Q: The target is a putative phage protein from Hyphomicrobiales: MSAVTLALAKAHMNIDGTADDELIQLYIDAAETFVGNYIGKPLADLDPMPDDLKLAVLKLVAFYYEQREAVAFGITMQIAPYGVTSIANSYRENWFGEDGE

The starting nanobody, numbered sequentially, is: DVQLVESGGGLVQAGGSLRLSCAASGFTFSDYWMYWGRQAPGKGREWVSGIKDDGSRTYYADSVKGRFTISRDNAKNTLYLQMNNLKPEDTALYYCARIVTDGTLRFYWGQGTQVTVSS

The predicted pose of the binder on its target:
Amino acid sequence: MSAVTLALAKAHMNIDGTADDELIQLYIDAAETFVGNYIGKPLADLDPMPDDLKLAVLKLVAFYYEQREAVAFGITMQIAPYGVTSIANSYRENWFGEDGE
Amino acid sequence: DVQLVESGGGLVQAGGSLRLSCAASGFTFSDYWMYWGRQAPGKGREWVSGIKDDGSRTYYADSVKGRFTISRDNAKNTLYLQMNNLKPEDTALYYCARIVTDGTLRFYWGQGTQVTVSS
């Protein structure tokens, strides 16, 4: 279950039509997967999902959507947008503090 | 040495069916989400379908939903697109791509396979 809804993502990107709904949903799922992997737990396990993590996911979805035409030609987008990992870093579980690992 | 090789295209009458294949090598296929796109002559590129790395979720453009089915066989490192009830507007160069979900959205795609649907 996505914590970021399709409606919220479309509102964030100011998209009115439904033609790209499944593509946007793919981007939401990819973005939540990345952020969840980055922080060390699935975002679905957060209840409620913090608003800044929602914003990080939304930023990443918007980045994917903006660049969607470039990737059709094999052009690579190499780095997550600034701000996504800075938000996510504050939620990384026990990376430095729990066990000295 | 990422390599994606599409096949299965051809000329088909409207209403017909084709099955496209994408043979993957040079990477761990089962770690990656996969994607089909197409480009019609004189038109921009259009996404068609995507599939999660374990095949548990699929995504379709509105224009193909109900007619096309994406699938994968991770044991054979192969991505498929079953295309039914083909229409002239489906005429395009079809290509597969892997999706990198590590904070980037990168696509690696091959030469493509031509699908031509006559009316």

A: Every structure and binding outcome here is a computer prediction, with nothing measured.

Q: In the binder's CDR3, D102 grazes target F34 and Y108 grazes target T76. Is the D102->E/Y108->F variant predicted to bind worse?

A: Yes, worse, so the start remains the parent sequence. No reliable pose emerges, and such faint original contacts don't explain the loss.

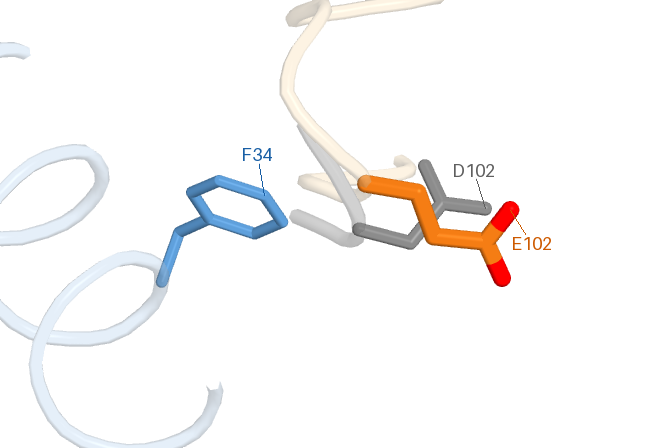
Binder D102->E beside target F34, with the old side chain gray, the new one orange and target residues blue. These views use one predicted model apiece and draw its polar contacts as dashes; some don't hold up in repeat predictions, and the text doesn't count them.

Q: In CDR2, T58 brushes target E22, while Y59 lies against target Q25 and L26 and hydrogen-bonds to D29. True or false: T58->K/Y59->Q would cost predicted binding.

A: True, a great deal is lost, and the binder cannot be placed with confidence. Glutamine may be a poor substitute for a ring lying on the target helix, though lysine could contribute.

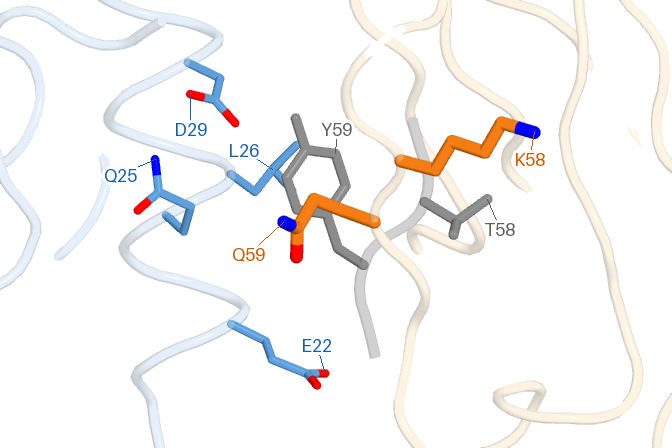
Binder T58->K/Y59->Q with target E22, Q25, L26 and D29.

Q: W33 in CDR1 rests on target D29 and A30, and R106 in CDR3 on target T76 and Q78. Is W33->N/R106->E expected to bind less or more avidly than the parent sequence?

A: Far less avidly, with no dependable pose. Losing tryptophan's broad surface, reversing the charge at 106, or both could be responsible.

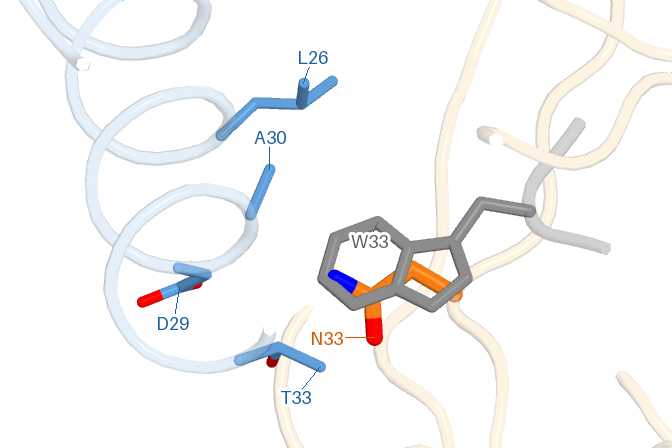
Binder W33->N with target L26, D29, A30 and T33.

Q: Y59->D/T104->G changes the tyrosine bonded to target D29 and a CDR3 threonine touching target Q78 and I79. Would you keep it or drop it?

A: Drop it; predicted binding suffers badly. The new contacts are uncertain, but aspartate would plausibly be repelled by target D29, and glycine has no side chain to pack.

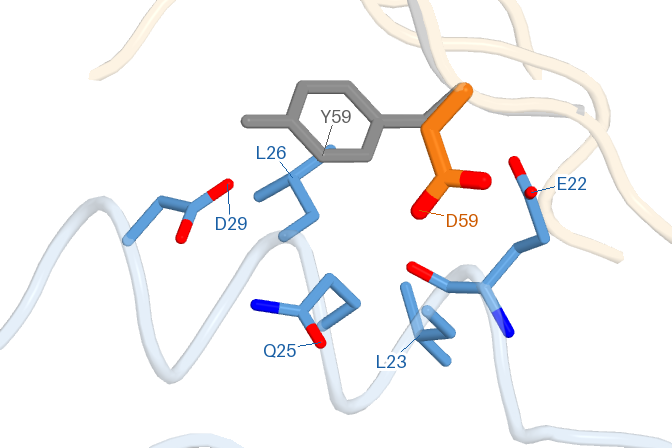
Binder Y59->D, overlaid on the parent's pose, with target E22, L26 and D29.

Q: K52 in CDR2 has no lasting target contact, and G103 in CDR3 shares a backbone hydrogen bond with target A80. Is K52->R/G103->F predicted to bind worse?

A: No, better, and it becomes the parent sequence. R52 only skims target T33, but F103 nestles among target F34, Y38, L60, A80, V84 and T85. Binder D102 now leans on target F34, while R106 leaves target T76. Covering that largely hydrophobic patch with a phenyl ring probably drives the gain, although neither change is tested alone.

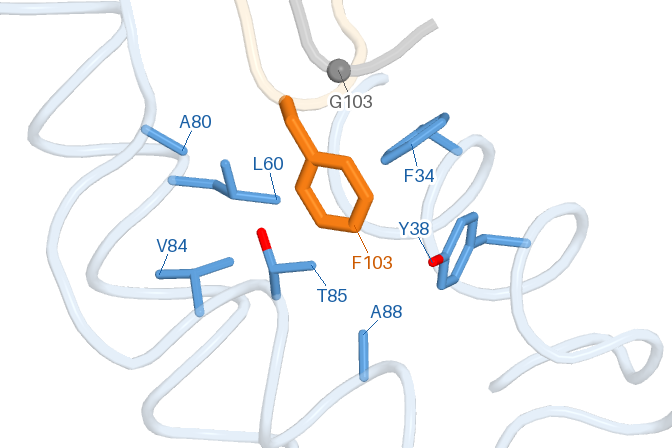
Binder G103->F among target F34, Y38, L60, A80, V84 and T85.

Q: Binder Y59 bonds to target D29, and D102 touches target F34 and has a backbone hydrogen bond to target Y64. True or false: Y59->F/D102->Q would weaken modelled binding.

A: True, severely, and no trustworthy pose results. Phenylalanine keeps the ring but lacks the hydroxyl, suggesting that the bond to target D29 matters, though Q102 may share the blame.

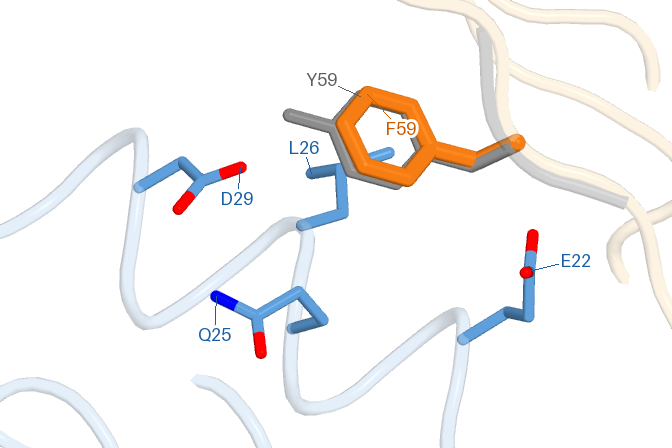
Binder Y59->F, overlaid on the parent's pose, with target Q25, L26 and D29.

Q: G50 in CDR2 just reaches target L26, and L105 in CDR3 sits against target Y64. Is G50->L/L105->I predicted to bind less or more avidly?

A: Much less avidly. Without a credible pose, the cause is a guess: leucine may crowd position 50, or isoleucine's branching near the backbone may fit poorly at 105.

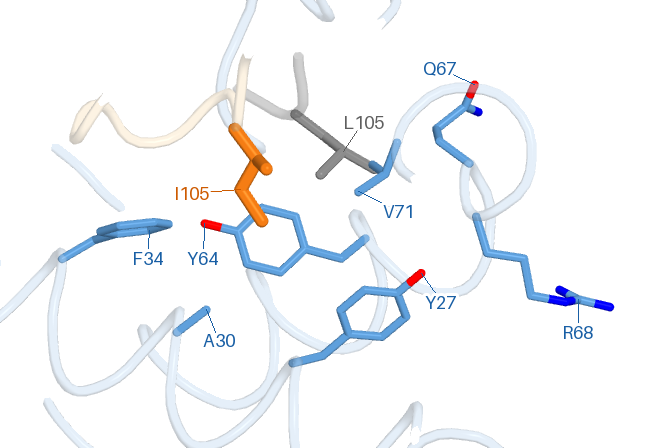
Binder L105->I with target Y27, A30, F34 and Y64.

Q: Y59->H/F103->W swaps the binder's rings at target D29 and at the patch around target F34. Keep or drop?

A: Drop it; computed binding falls sharply, and the placement is unresolved. Tryptophan may be too bulky for the patch, and histidine too short to reproduce tyrosine's hydrogen bond.

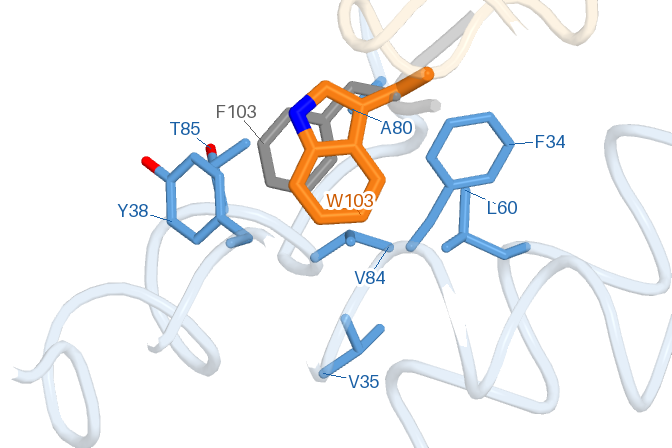
Binder F103->W with target F34, Y38, L60 and V84.

Q: Binder W33 covers target D29 and A30, and Y59 contacts target Q25, L26 and D29. Is W33->S/Y59->F expected to bind worse?

A: Yes, far worse, with no convincing pose. Removing a large ring and a hydroxyl together probably loosens two holds on the same target helix.

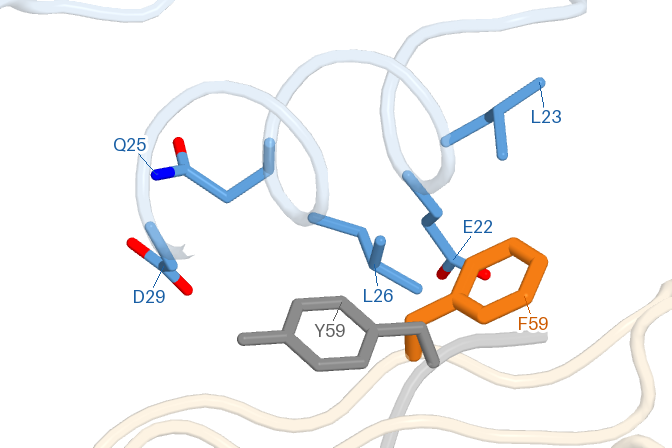
Binder Y59->F with target E22, L23, Q25, L26 and D29.

Q: In CDR3, T101 touches target A30 and L105 touches target Y64. True or false: T101->L/L105->F would cost some predicted binding.

A: False; it gains, and becomes the parent sequence. L101 spans target A30 and T33, and F105 meets target L26, Y27, A30 and Y64. Binder W33 also picks up target T33, while D102 loses its packing against target F34. More nonpolar surface against the helix likely helps, but the two contributions cannot be separated.

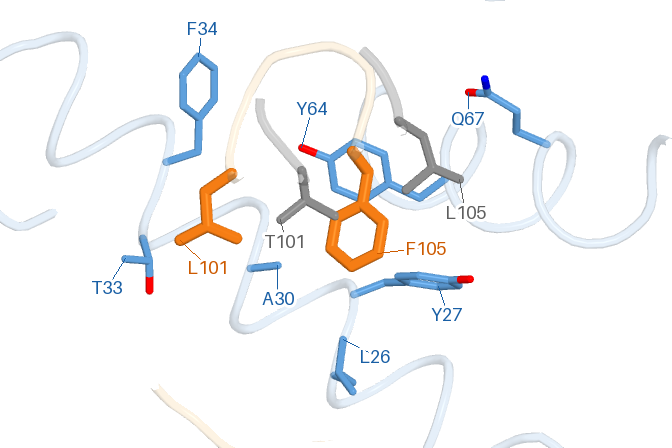
Binder T101->L/L105->F with target L26, Y27, A30, T33 and Y64.

Q: G50->V/F105->L replaces the glycine grazing target L26 and the ring contacting target L26, Y27, A30 and Y64. Is it modelled to bind less or more avidly?

A: More avidly, so both changes carry forward. V50 presses on target L26, and the restored L105 holds target Y27 and Y64. Binder W33 also reaches target L26, Y59 trades target Q25 for E22, and R57 leaves Q25 too. Since 105 merely reverts, valine filling space beside target L26 is the likelier cause.

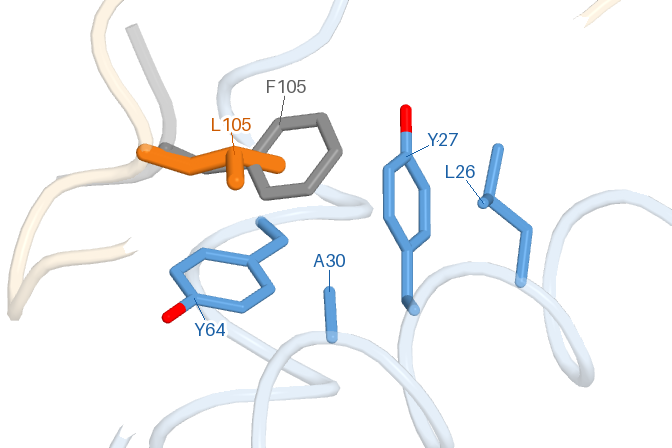
Binder F105->L with target L26, Y27, A30 and Y64.

Q: Binder Y59 now contacts target E22, L26 and D29, and F103 contacts target F34, Y38, A80, V84, T85 and A88. Would you keep Y59->L/F103->Y?

A: Drop it; expected binding suffers heavily, and no pose is secure. Leucine cannot supply the hydrogen bond to target D29, and a hydroxyl at 103 may be unwelcome in nonpolar surroundings.

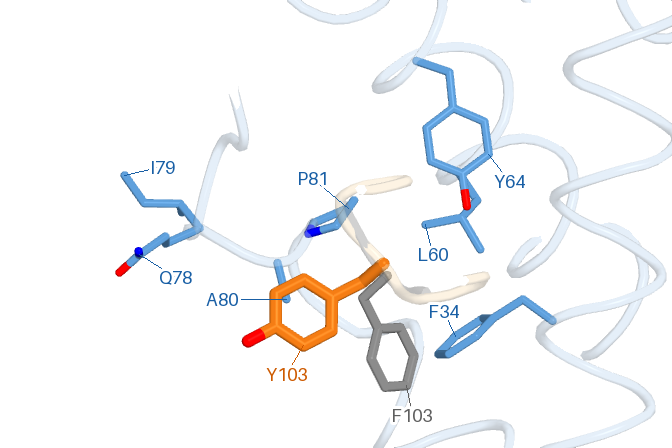
Binder F103->Y with target F34, L60, Y64 and A80.

Q: Binder W33 lies across target L26, D29, A30 and T33, and L105 against target Y27 and Y64. Is W33->Y/L105->Y predicted to bind worse?

A: Yes, much worse. Y33 retains only target L26. Y105 hydrogen-bonds to target Y27, makes a backbone bond with Q78, and touches F63, Y64, Q67, R68 and V71. Meanwhile, binder R52 loses the salt bridge it makes to target D29 in the parent, and L101 leaves target T33 for Y27 and Y64. The added contacts apparently cannot offset a weaker grip around target D29 and T33.

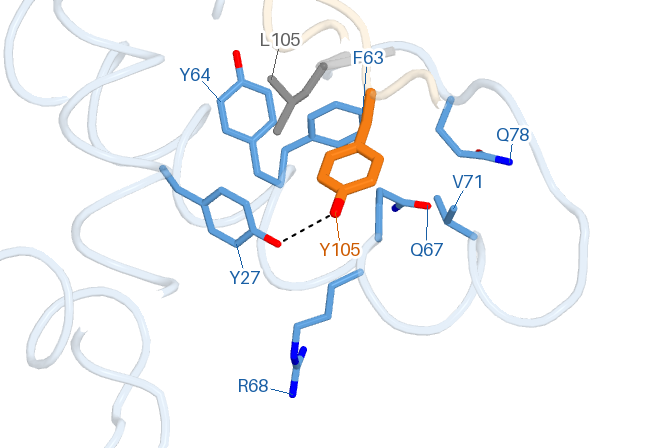
Binder L105->Y with target Y27, F63, Y64, R68 and Q78.

Q: R57 in CDR2 forms a salt bridge with target D29, and D102 has its backbone bond to target Y64. True or false: R57->Y/D102->P would reduce computed binding.

A: True, greatly, leaving the pose in doubt. Tyrosine gives up the positive charge, and proline, which restricts the backbone and lacks an amide hydrogen, may distort CDR3.

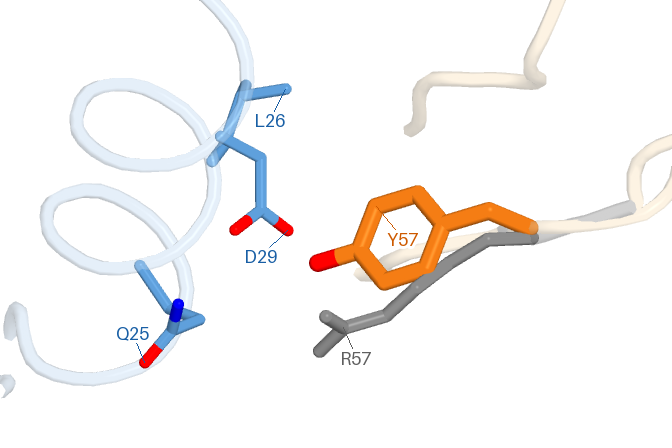
Binder R57->Y, overlaid on the parent's pose, with target Q25, L26 and D29.

Q: Binder F103 occupies the patch around target F34, and T104 now touches target F63. Is F103->Y/T104->Q expected to bind less or more avidly?

A: Less avidly. Y103 keeps only target F34 and A80, while Q104 lies against target M77 and Q78 and hydrogen-bonds to their backbone. The hydroxyl may stop the ring from settling into the patch, a cost the new bonds seemingly don't repay.

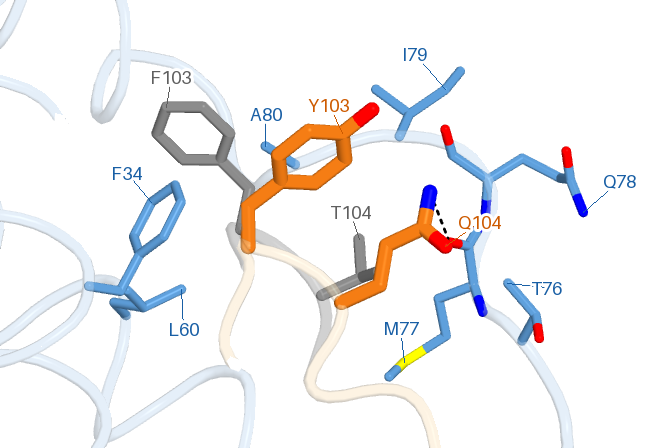
Binder F103->Y/T104->Q with target F34, M77, Q78 and A80.

Q: Binder V50 rests on target L26, and L101 on target A30 and T33. Would you keep V50->G/L101->P or drop it?

A: Drop it; predicted binding declines steeply. G50 hardly reaches target L26, which binder W33 also loses, and P101 contacts target F34 instead. Thinner packing along the helix probably outweighs small additions such as binder D62 against target A19.

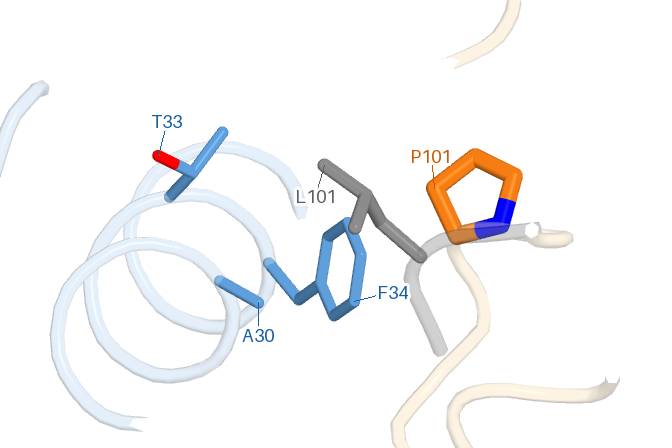
Binder L101->P with target A30, T33 and F34.

Q: Binder R52 and Y59 both engage target D29, by salt bridge and hydrogen bond respectively. Is R52->I/Y59->K predicted to bind worse?

A: Yes, far worse, and its contacts cannot be assigned reliably. Lysine might suit this acidic surface in charge, but probably cannot replace tyrosine's flat ring, and isoleucine forfeits the salt bridge.

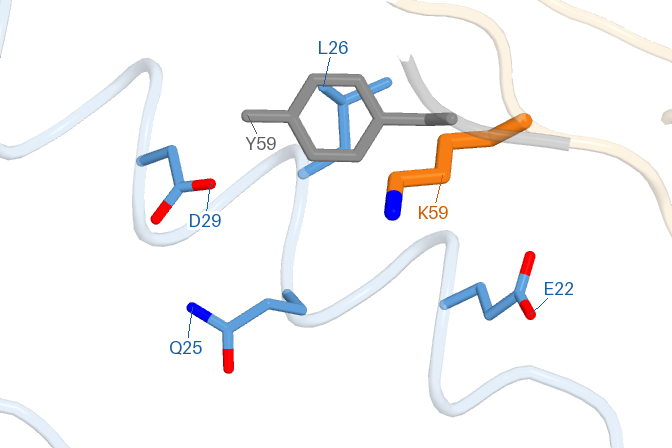
Binder Y59->K with target E22, Q25, L26 and D29.

Q: Binder R57 pairs with target D29, and L105 sits against target Y27 and Y64. True or false: R57->K/L105->D would cost modelled binding.

A: True, binding is lost. K57 preserves the salt bridge, but the pose shifts and D105 merely brushes target Q78. New contacts form elsewhere, while binder W47 loses target E22 and F103 loses target V84. Aspartate's poor match to two aromatic rings is the likelier culprit.

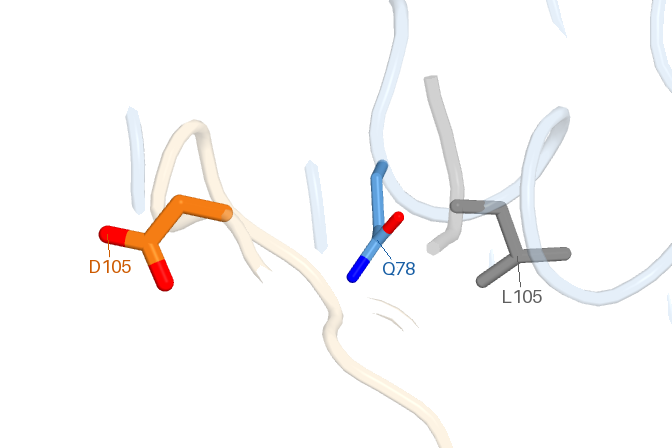
Binder L105->D near target Q78, with the parent overlaid on the new pose.

Q: Binder R52 pairs with target D29, and F107 in CDR3 touches target V71. Is R52->K/F107->Y predicted to bind less or more avidly?

A: About equally avidly, so the parent sequence stays. Y107 still touches target V71, while K52 has no stable partner. Binder R57 switches its salt bridge from target D29 to E22, and R45 gains a backbone bond with target A72. The charge pairings appear adaptable, and the extra hydroxyl tolerated.

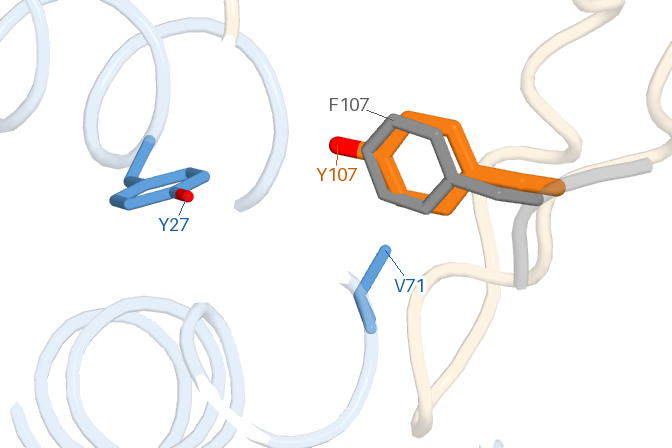
Binder F107->Y with target Y27 and V71.

Q: Which variant comes out best overall?

A: The one carrying G50->V/K52->R/T101->L/G103->F. It is predicted to bind far better than the start, with moderate confidence in its interface: DVQLVESGGGLVQAGGSLRLSCAASGFTFSDYWMYWGRQAPGKGREWVSVIRDDGSRTYYADSVKGRFTISRDNAKNTLYLQMNNLKPEDTALYYCARIVLDFTLRFYWGQGTQVTVSS

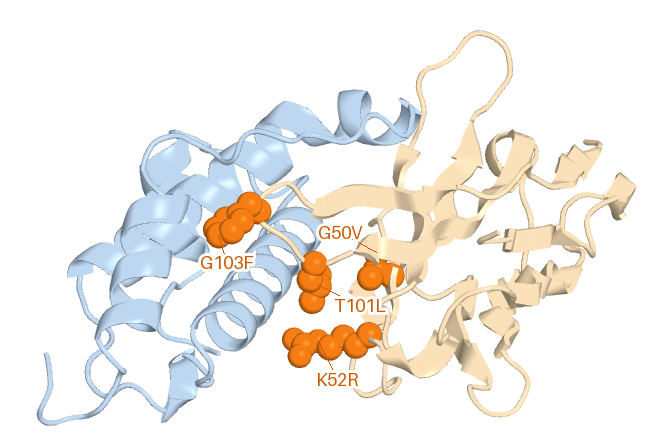
The final complex, with the target pale blue, the binder pale orange and side chains that differ from the start as orange spheres.

Q: What does this target want from a binder?

A: The predictions favor nonpolar cover along the target helix from L26 to T33, supplied by binder W33, V50 and L101. They also favor phenylalanine at binder 103 for the patch around target F34, Y38 and V84, and leucine or phenylalanine at 105 against target Y27 and Y64. Target D29 is met by the hydroxyl of binder Y59 and the positive charges of R52 and R57, although those salt bridges seem negotiable. Framework W47, Y60 and K65 hold target E22, while binder R45, F107 and W109 cover target V71 and A72.

Because the changes come in pairs, individual blame is uncertain. Still, every variant replacing binder Y59, W33, D102 or F103 is predicted to bind worse. The predictions therefore favor preserving those residues and avoiding aspartate or tyrosine at 105 and proline at 101 or 102.